The binder covers a largely hydrophobic helical surface near the N-terminus of BolA-like protein 3, along with a neighbouring strand and loop. It is a nanobody, whose three variable loops are called CDR1, CDR2 and CDR3. All structures and changes in binding described here come from computation, not experiment.

Target sequence: MALRIFRLVRSFSIELRVIEKIKKNLDDNAKIDVVDLSGGCGAMLQIKVSSDKFKGLTVVQQHRLVNKCIEGEDLHGFRLETSSLS

Starting nanobody: QVQLVESGGGLVQAGASLRLSCAASGSISDGSIIVVGWYRQAPGKQRELVAAILVEYGLTNYADSVKGRFTISRDRAKNMVYLQMNSLKPEDTAVYYCNFESKRGSTEYESWGQGTQVTVSS

This is the structural model for those sequences.
Amino acid sequence: MALRIFRLVRSFSIELRVIEKIKKNLDDNAKIDVVDLSGGCGAMLQIKVSSDKFKGLTVVQQHRLVNKCIEGEDLHGFRLETSSLS
Amino acid sequence: QVQLVESGGGLVQAGASLRLSCAASGSISDGSIIVVGWYRQAPGKQRELVAAILVEYGLTNYADSVKGRFTISRDRAKNMVYLQMNSLKPEDTAVYYCNFESKRGSTEYESWGQGTQVTVSS
């Protein structure tokens, strides 16, 4: 079995699971980007989510929608940045 | 399908920095699931993963031996992935390889570069 393909993807399992939950539960077309705020150590991540589903919502409402999508995940050291897709 | 060319290796003293580059022929930000990894292999040792980046989302992962010293990054517009290596130690001496793992639809493929030598003298 050539499990080597996508072996590296599996090393991001919790973060990728969070991203896939956002796409599944909020918006499959969401644009998601991760910024490592800790200089490459991975200790603090900023997760940027852009979605048309945020149109007309306050930042607090936008963050609430994202947090609901990932409810139950044990994430360490992340912050949200949300915006509407233009 | 994607050709990879590494550059930036060389001979340096302990404590120095080097930046490795991996140039890809083809887009690495076209919506495919693409992971770029840097591996290294020292004489008589197995090839080991050093750092990886999930290009679409910017997620990174590092071997414990390089955390805090090495940084992987990408420039999607230029189809480049970089490994910034700071505070180099003699044990970082190895041939460094760039590796590409990709999935588009049901098609999965992998590419390796030819390697670039990094030698750190004490």
């Amino acid at each position: 079995m050539a499990l080597r393909i996508f072996r590296l993807v599996r090393s991001f399992s919790i973060e990728l699971r969070v991203i896939e939950k956002i796409k599944k539960n909020l918006d499959d077309n969401a644009k998601i980007d991760v910024v490592d705020l800790s200089g490459g150590c991975g200790a603090m991540l900023q997760i940027k989510v852009s979605s048309d589903k945020f149109k007309g919502l306050t930042v607090v409402q936008q963050h609430r929608l994202v947090n609901k999508c990932i409810e139950g995940e044990d994430l360490h050291g992340f912050r949200l940045e949300t915006s509407s897709l233009s | 399908q994607v050709q990879l060319v590494e550059s930036g290796g060389g001979l340096v003293q302990a404590g120095a920095s080097l930046r490795l580059s991996c140039a890809a022929s083809g887009s690495i930000s076209d919506g495919s699931i693409i992971v770029v990894g840097w591996y290294r292999q020292a004489p008589g040792k197995q090839r080991e993963l050093v750092a990886a980046i999930l290009v679409e989302y910017g997620l990174t992962n590092y071997a414990d031996s390089v955390k805090g010293r090495f940084t992987i990054s990408r420039d999607r517009a230029k189809n480049m992935v970089y490994l910034q290596m700071n505070s180099l130690k003699p044990e970082d001496t190895a041939v460094y390889y760039c590796n590409f793992e990709s999935k588009r639809g049901s098609t999965e493929y992998e590419s390796w570069g030819q390697g670039t030598q990094v030698t750190v003298s004490s």

Numbering runs sequentially along each chain and follows no antibody scheme. Swapped residues belong to the binder, and the residues they touch belong to the target. Each round is compared with the parent sequence, the best design up to that point.

Q: In CDR1, Ile33 rests against the target's Phe6. What does Ile33→Leu do to target engagement?

A: Predicted engagement is about the same, and the parent stays. Leu33 makes no lasting contact, but the pose shifts and binder Val35 moves from Leu8 to Phe6, perhaps compensating.

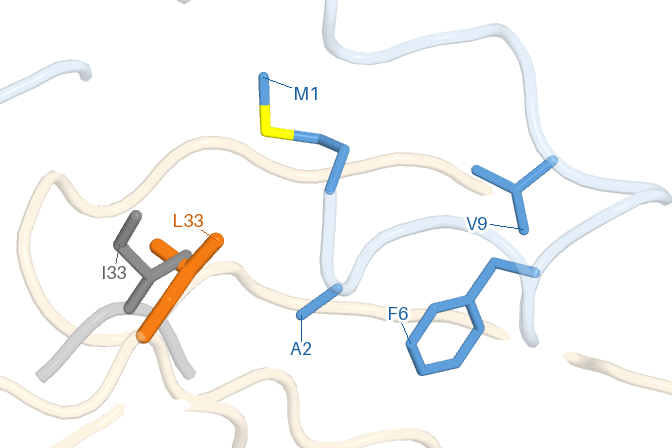
Ile33→Leu near target Phe6 and Val9, with the old side chain gray, the new one orange and target residues blue. In every panel, a dashed line is a polar contact in that particular model; the text goes by what most predictions agree on, which may be fewer bonds.

Q: In CDR2, Ile53 grazes Phe12 and Gly58 grazes Val34. Should I worry about Ile53→Val/Gly58→Leu?

A: Yes, binding is predicted to worsen. No reliable pose emerges. Leucine may crowd the loop where glycine fits, though either swap could be responsible.

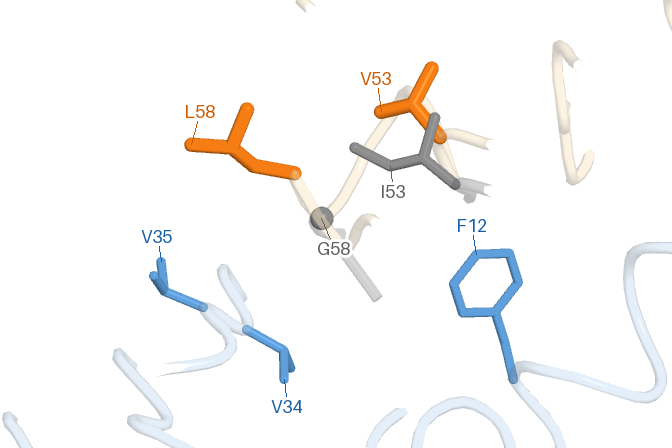
Ile53→Val/Gly58→Leu with target Phe12, Val34 and Val35.

Q: Leu54 in CDR2 lies against Phe12 and Leu16, and Glu108 in CDR3 against Ile5. Does Leu54→Gly/Glu108→Ile raise, lower or preserve binding?

A: It lowers predicted binding and leaves the pose uncertain. Glycine has no side chain to cover those two hydrophobic residues, a plausible cost that cannot be separated from the other swap.

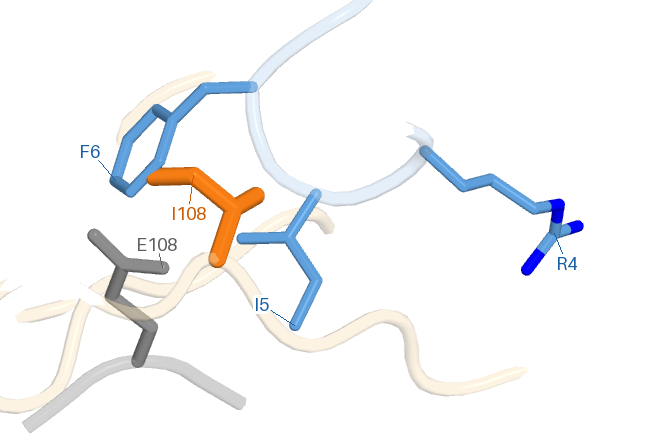
Glu108→Ile overlaid on the parent's pose, near target Arg4, Ile5 and Phe6.

Q: Glu101 in CDR3 sits against Ile5 and Leu8. What follows from Glu101→Asn?

A: Engagement is predicted to strengthen, and this becomes the parent sequence. Asn101 touches Ile5 and Phe6. A shorter, neutral side chain probably avoids the cost of burying a charge among hydrophobic residues.

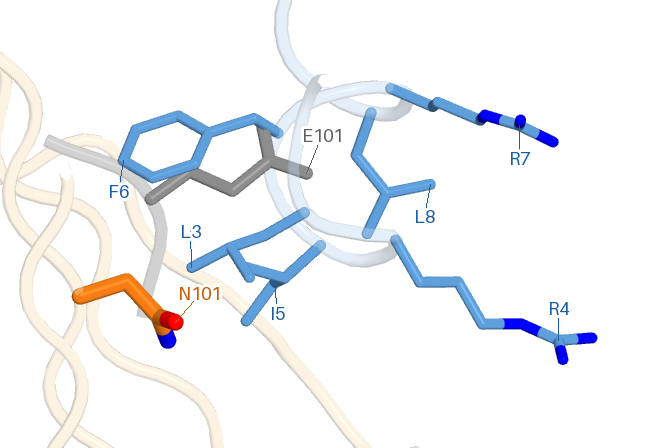
Glu101→Asn beside the target stretch from Leu3 to Leu8.

Q: Tyr57 in CDR2 contacts Leu16, Ile19 and Ile32, and its backbone hydrogen-bonds to that of Val34. Asn101 touches Ile5 and Phe6. Might Tyr57→Phe/Asn101→Asp harm binding?

A: Yes, predicted binding falls sharply, with no dependable pose. Aspartate returns a negative charge to a hydrophobic spot, although losing the tyrosine hydroxyl may also matter.

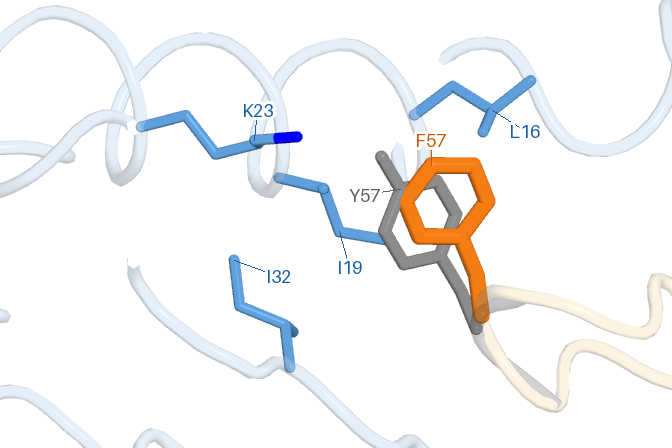
Tyr57→Phe overlaid on the parent's pose, with target Leu16, Ile19, Lys23 and Ile32.

Q: Leu54 leans on Phe12, and Ser102 in CDR3 brushes Phe6. Is binding raised, lowered or preserved by Leu54→Arg/Ser102→Val?

A: It is greatly lowered in the prediction, and the binder finds no clear placement. A long, charged arginine likely suits this nonpolar patch poorly, but valine's share is unknown.

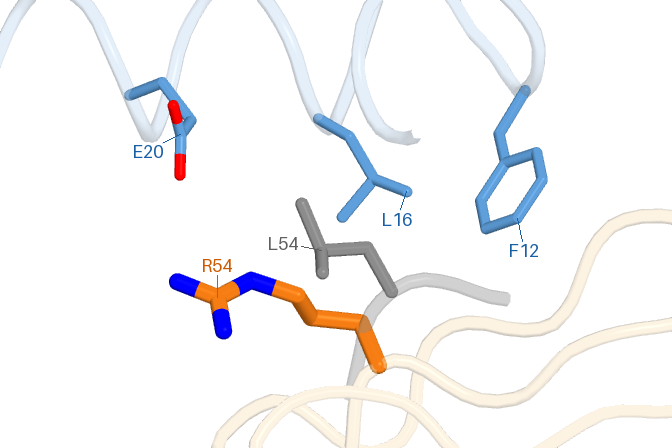
Leu54→Arg with target Phe12, Leu16 and Glu20.

Q: Leu59 in CDR2 nestles among Phe12, Glu15, Leu16 and Val34, while Lys103 in CDR3 lies on Phe6. How does Leu59→Phe/Lys103→Tyr affect engagement?

A: Much weaker engagement is predicted, without a trustworthy pose. Either ring could be too bulky, particularly in the well-surrounded position 59.

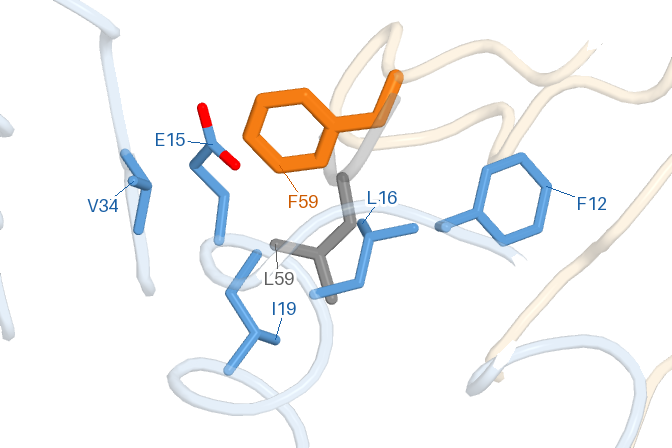
Leu59→Phe among target Phe12, Glu15, Leu16, Ile19 and Val34.

Q: Lys103 lies on Phe6, and Glu108 now only skims Met1, Ala2 and Leu3. Should I worry about Lys103→Leu/Glu108→Gly?

A: No, binding is predicted to improve, and both swaps enter the parent sequence. Leu103 covers Ile5 as well as Phe6, while Gly108 has no stable contact. Elsewhere, binder Leu59 reaches Ile19, and framework Gly68 forms a backbone hydrogen bond with target Gly39. Leucine plausibly matches this oily surface better than lysine, though the credit belongs to the pair.

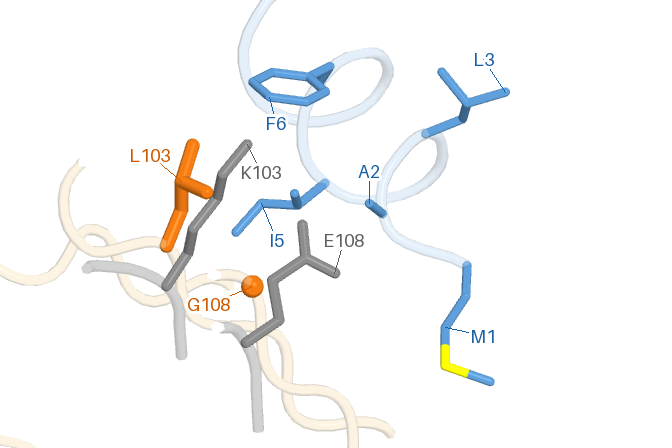
Lys103→Leu/Glu108→Gly near target Met1, Ile5 and Phe6.

Q: Tyr57 bridges the target's helix and strand, and Asn99 in CDR3 grazes Arg4. Does Tyr57→Glu/Asn99→Pro raise, lower or preserve binding?

A: It lowers predicted binding steeply, and no convincing pose remains. Glutamate brings charge to the hydrophobic site formed by Leu16, Ile19 and Ile32, and proline may distort the base of CDR3.

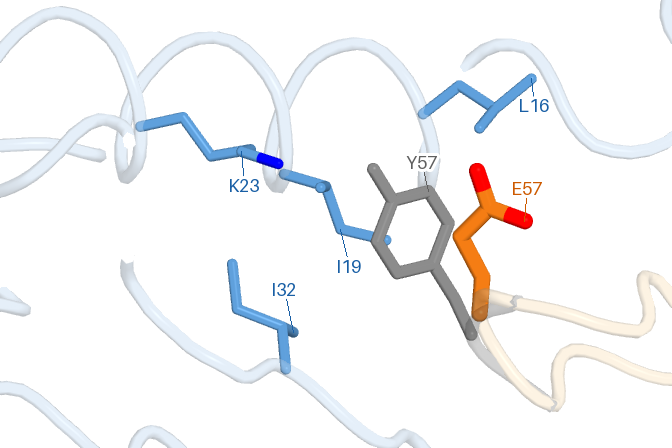
Tyr57→Glu overlaid on the parent's pose, with target Leu16, Ile19, Lys23 and Ile32.

Q: Tyr57 occupies that same site, while Asn61 in CDR2 hydrogen-bonds to Ser11 and touches Phe12. What is the consequence of Tyr57→Ile/Asn61→Tyr?

A: Predicted engagement weakens. Ile57 meets Glu15, Ile19 and Asp33 without the backbone bond to Val34, and Tyr61 lies on Leu8 and Phe12 without the bond to Ser11. The pose shifts, giving CDR1 new contacts but pulling binder Leu54 and Leu59 off Phe12. The gains apparently cannot replace the original CDR2 fit.

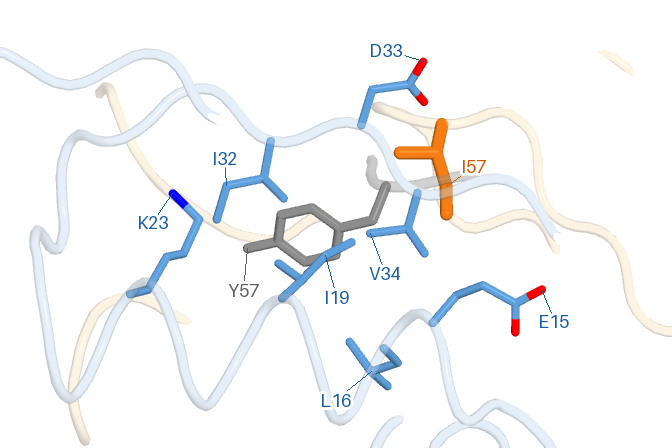
Tyr57→Ile with target Glu15, Leu16, Ile19, Ile32, Asp33 and Val34.

Q: Tyr57 contacts Leu16, Ile19, Ile32 and Val34, and Ser102 brushes Ile5. Might Tyr57→Asp/Ser102→Ile harm binding?

A: Yes, a large loss is predicted, and the pose is unresolved. Aspartate is short and charged, so it probably cannot replace the ring's packing. Isoleucine may contribute too.

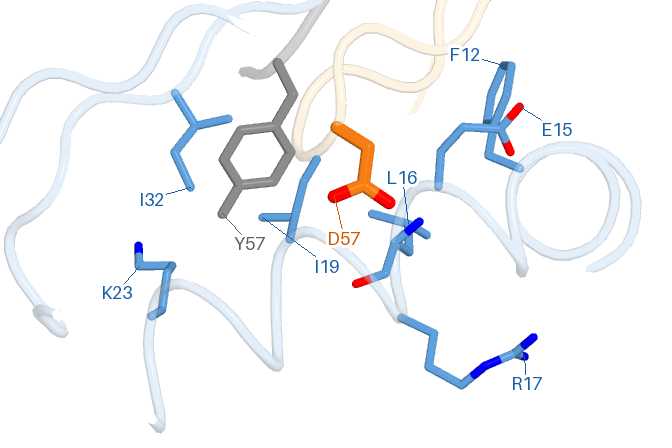
Tyr57→Asp overlaid on the parent's pose, near target Leu16, Ile19 and Ile32.

Q: Thr60 in CDR2 skims Phe12 and Asp36, and Glu110 in CDR3 forms a salt bridge with Arg4. Is binding raised, lowered or preserved by Thr60→Gly/Glu110→Asp?

A: It is predicted to be lowered. Asp110 keeps the salt bridge and Gly60 still skims Phe12. Binder Leu49 gains contact with Leu8, but Leu59 loses Leu16 and Ile19, perhaps because glycine loosens CDR2.

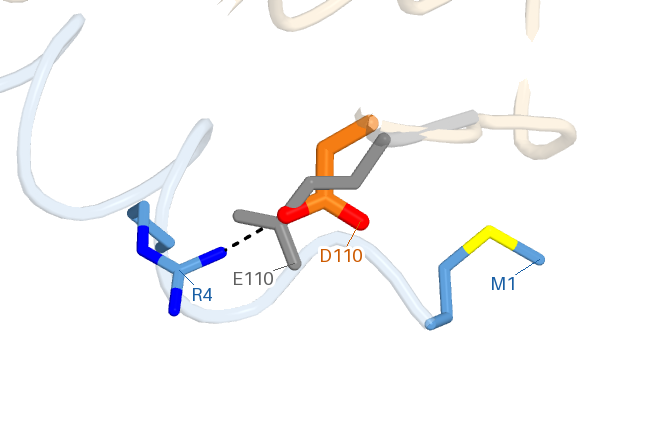
Glu110→Asp with target Met1 and Arg4.

Q: Asn101 rests on Ile5, while Tyr109 in CDR3 has no regular target contact. What does Asn101→Gln/Tyr109→Ser do to engagement?

A: Predicted engagement is far weaker. Gln101 touches Ile5 and Leu8 and hydrogen-bonds to the Ile5 backbone, and Ser109 grazes Ile5. However, binder Leu103 leaves Ile5, and two framework links disappear: Gly68 to target Gly39, and Arg76 to target Asp33. The longer glutamine or the missing ring may unsettle CDR3.

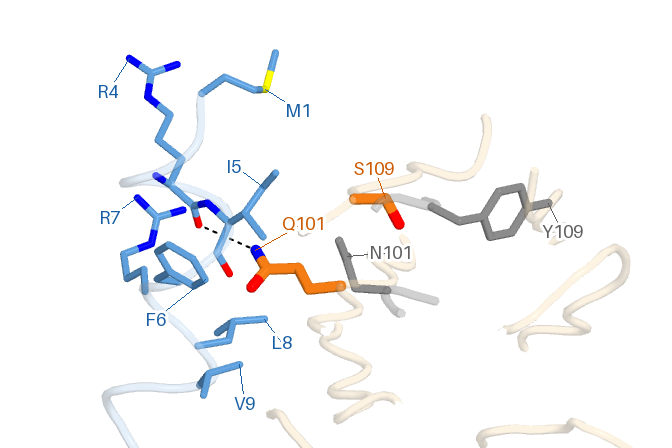
Asn101→Gln/Tyr109→Ser near target Arg4, Ile5, Phe6 and Leu8.

Q: Gly58 grazes Val34, and Leu103 covers Ile5 and Phe6. Should I worry about Gly58→Asn/Leu103→Tyr?

A: Yes, binding is predicted to be much worse, with no credible pose. Both positions have already fared poorly with added bulk, also in paired swaps, so either may be short of room.

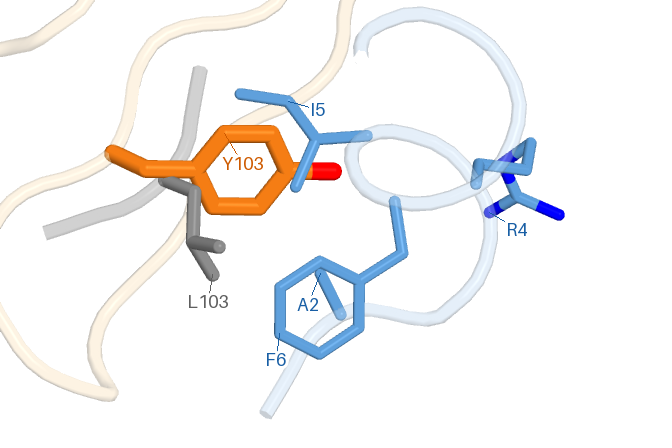
Leu103→Tyr with target Ala2, Arg4, Ile5 and Phe6.

Q: Val35 in CDR1 touches Leu8, and Asn101 touches Ile5. Does Val35→Ile/Asn101→Ser raise, lower or preserve binding?

A: It raises predicted binding, and both swaps join the parent sequence. Each keeps its partner, while binder Ala52 and Asn61 also close in on Leu8. A larger hydrophobe at 35 and a smaller neutral residue at 101 may together seat the helix more snugly.

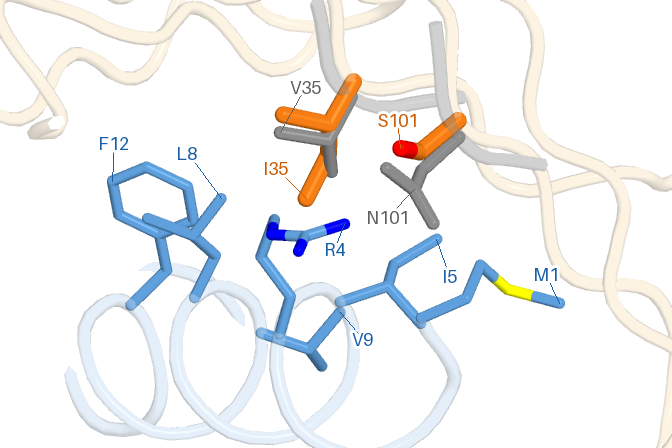
Val35→Ile/Asn101→Ser near target Ile5, Leu8, Val9 and Phe12.

Q: Leu54 lies against Phe12 and Leu16. How does Leu54→Ile affect engagement?

A: Much weaker engagement is predicted, although Ile54 keeps both partners. Binder Tyr39 and Ser101 gain hydrogen bonds to Arg4, while Ala52 and Asn61 lose Leu8. These contacts hardly explain so large a drop, but isoleucine's branching near the backbone may fit poorly.

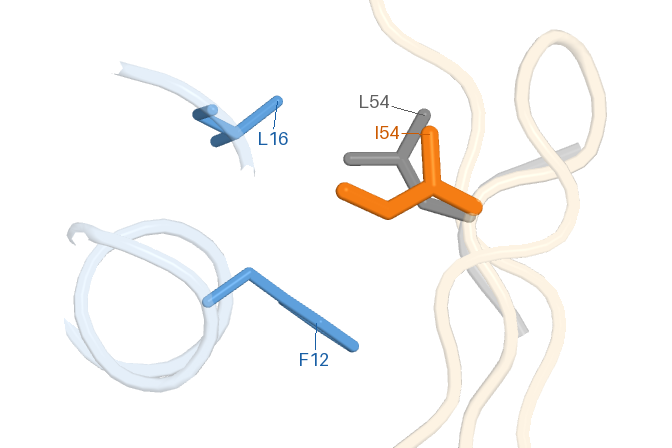
Leu54→Ile with target Phe12 and Leu16.

The best design carries Val35→Ile/Glu101→Ser/Lys103→Leu/Glu108→Gly. It is predicted to bind far better than the start, with a confidently modelled interface.

Final nanobody: QVQLVESGGGLVQAGASLRLSCAASGSISDGSIIIVGWYRQAPGKQRELVAAILVEYGLTNYADSVKGRFTISRDRAKNMVYLQMNSLKPEDTAVYYCNFSSLRGSTGYESWGQGTQVTVSS

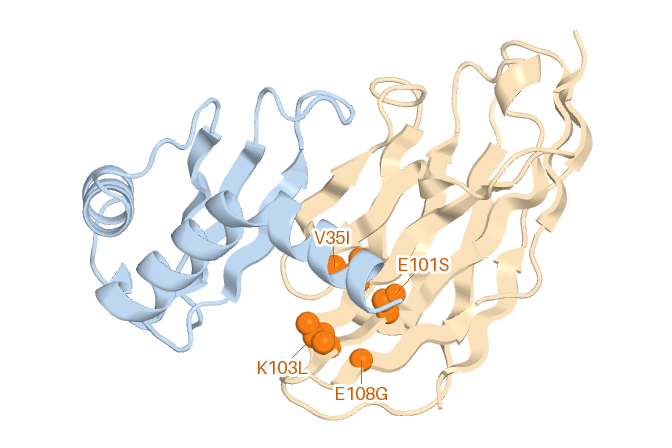
The whole final complex, with the target pale blue, the binder pale orange and side chains that differ from the start as orange spheres.

For this target, the predictions favor keeping the hydrophobic core of CDR2: Leu54 on Phe12 and Leu16, Leu59 between helix and strand, and Tyr57 on Leu16, Ile19 and Ile32 with its backbone bonded to Val34. Toward the target's N-terminus, they favor Ile35 on Leu8, a short, uncharged residue at 101 beside Ile5, and Leu103 over Ile5 and Phe6, accompanied by Gly108. The best model keeps its charges paired, with binder Glu110 meeting target Arg4, and binder Arg74 and Arg76 meeting target Asp33.

The predictions disfavor charge at binder positions 54, 57 and 101, added bulk at 58 and 59, and tyrosine at 103, though most of that evidence comes from paired swaps. Shape appears to matter as well as hydrophobicity, since even isoleucine in place of Leu54 carries a large predicted cost.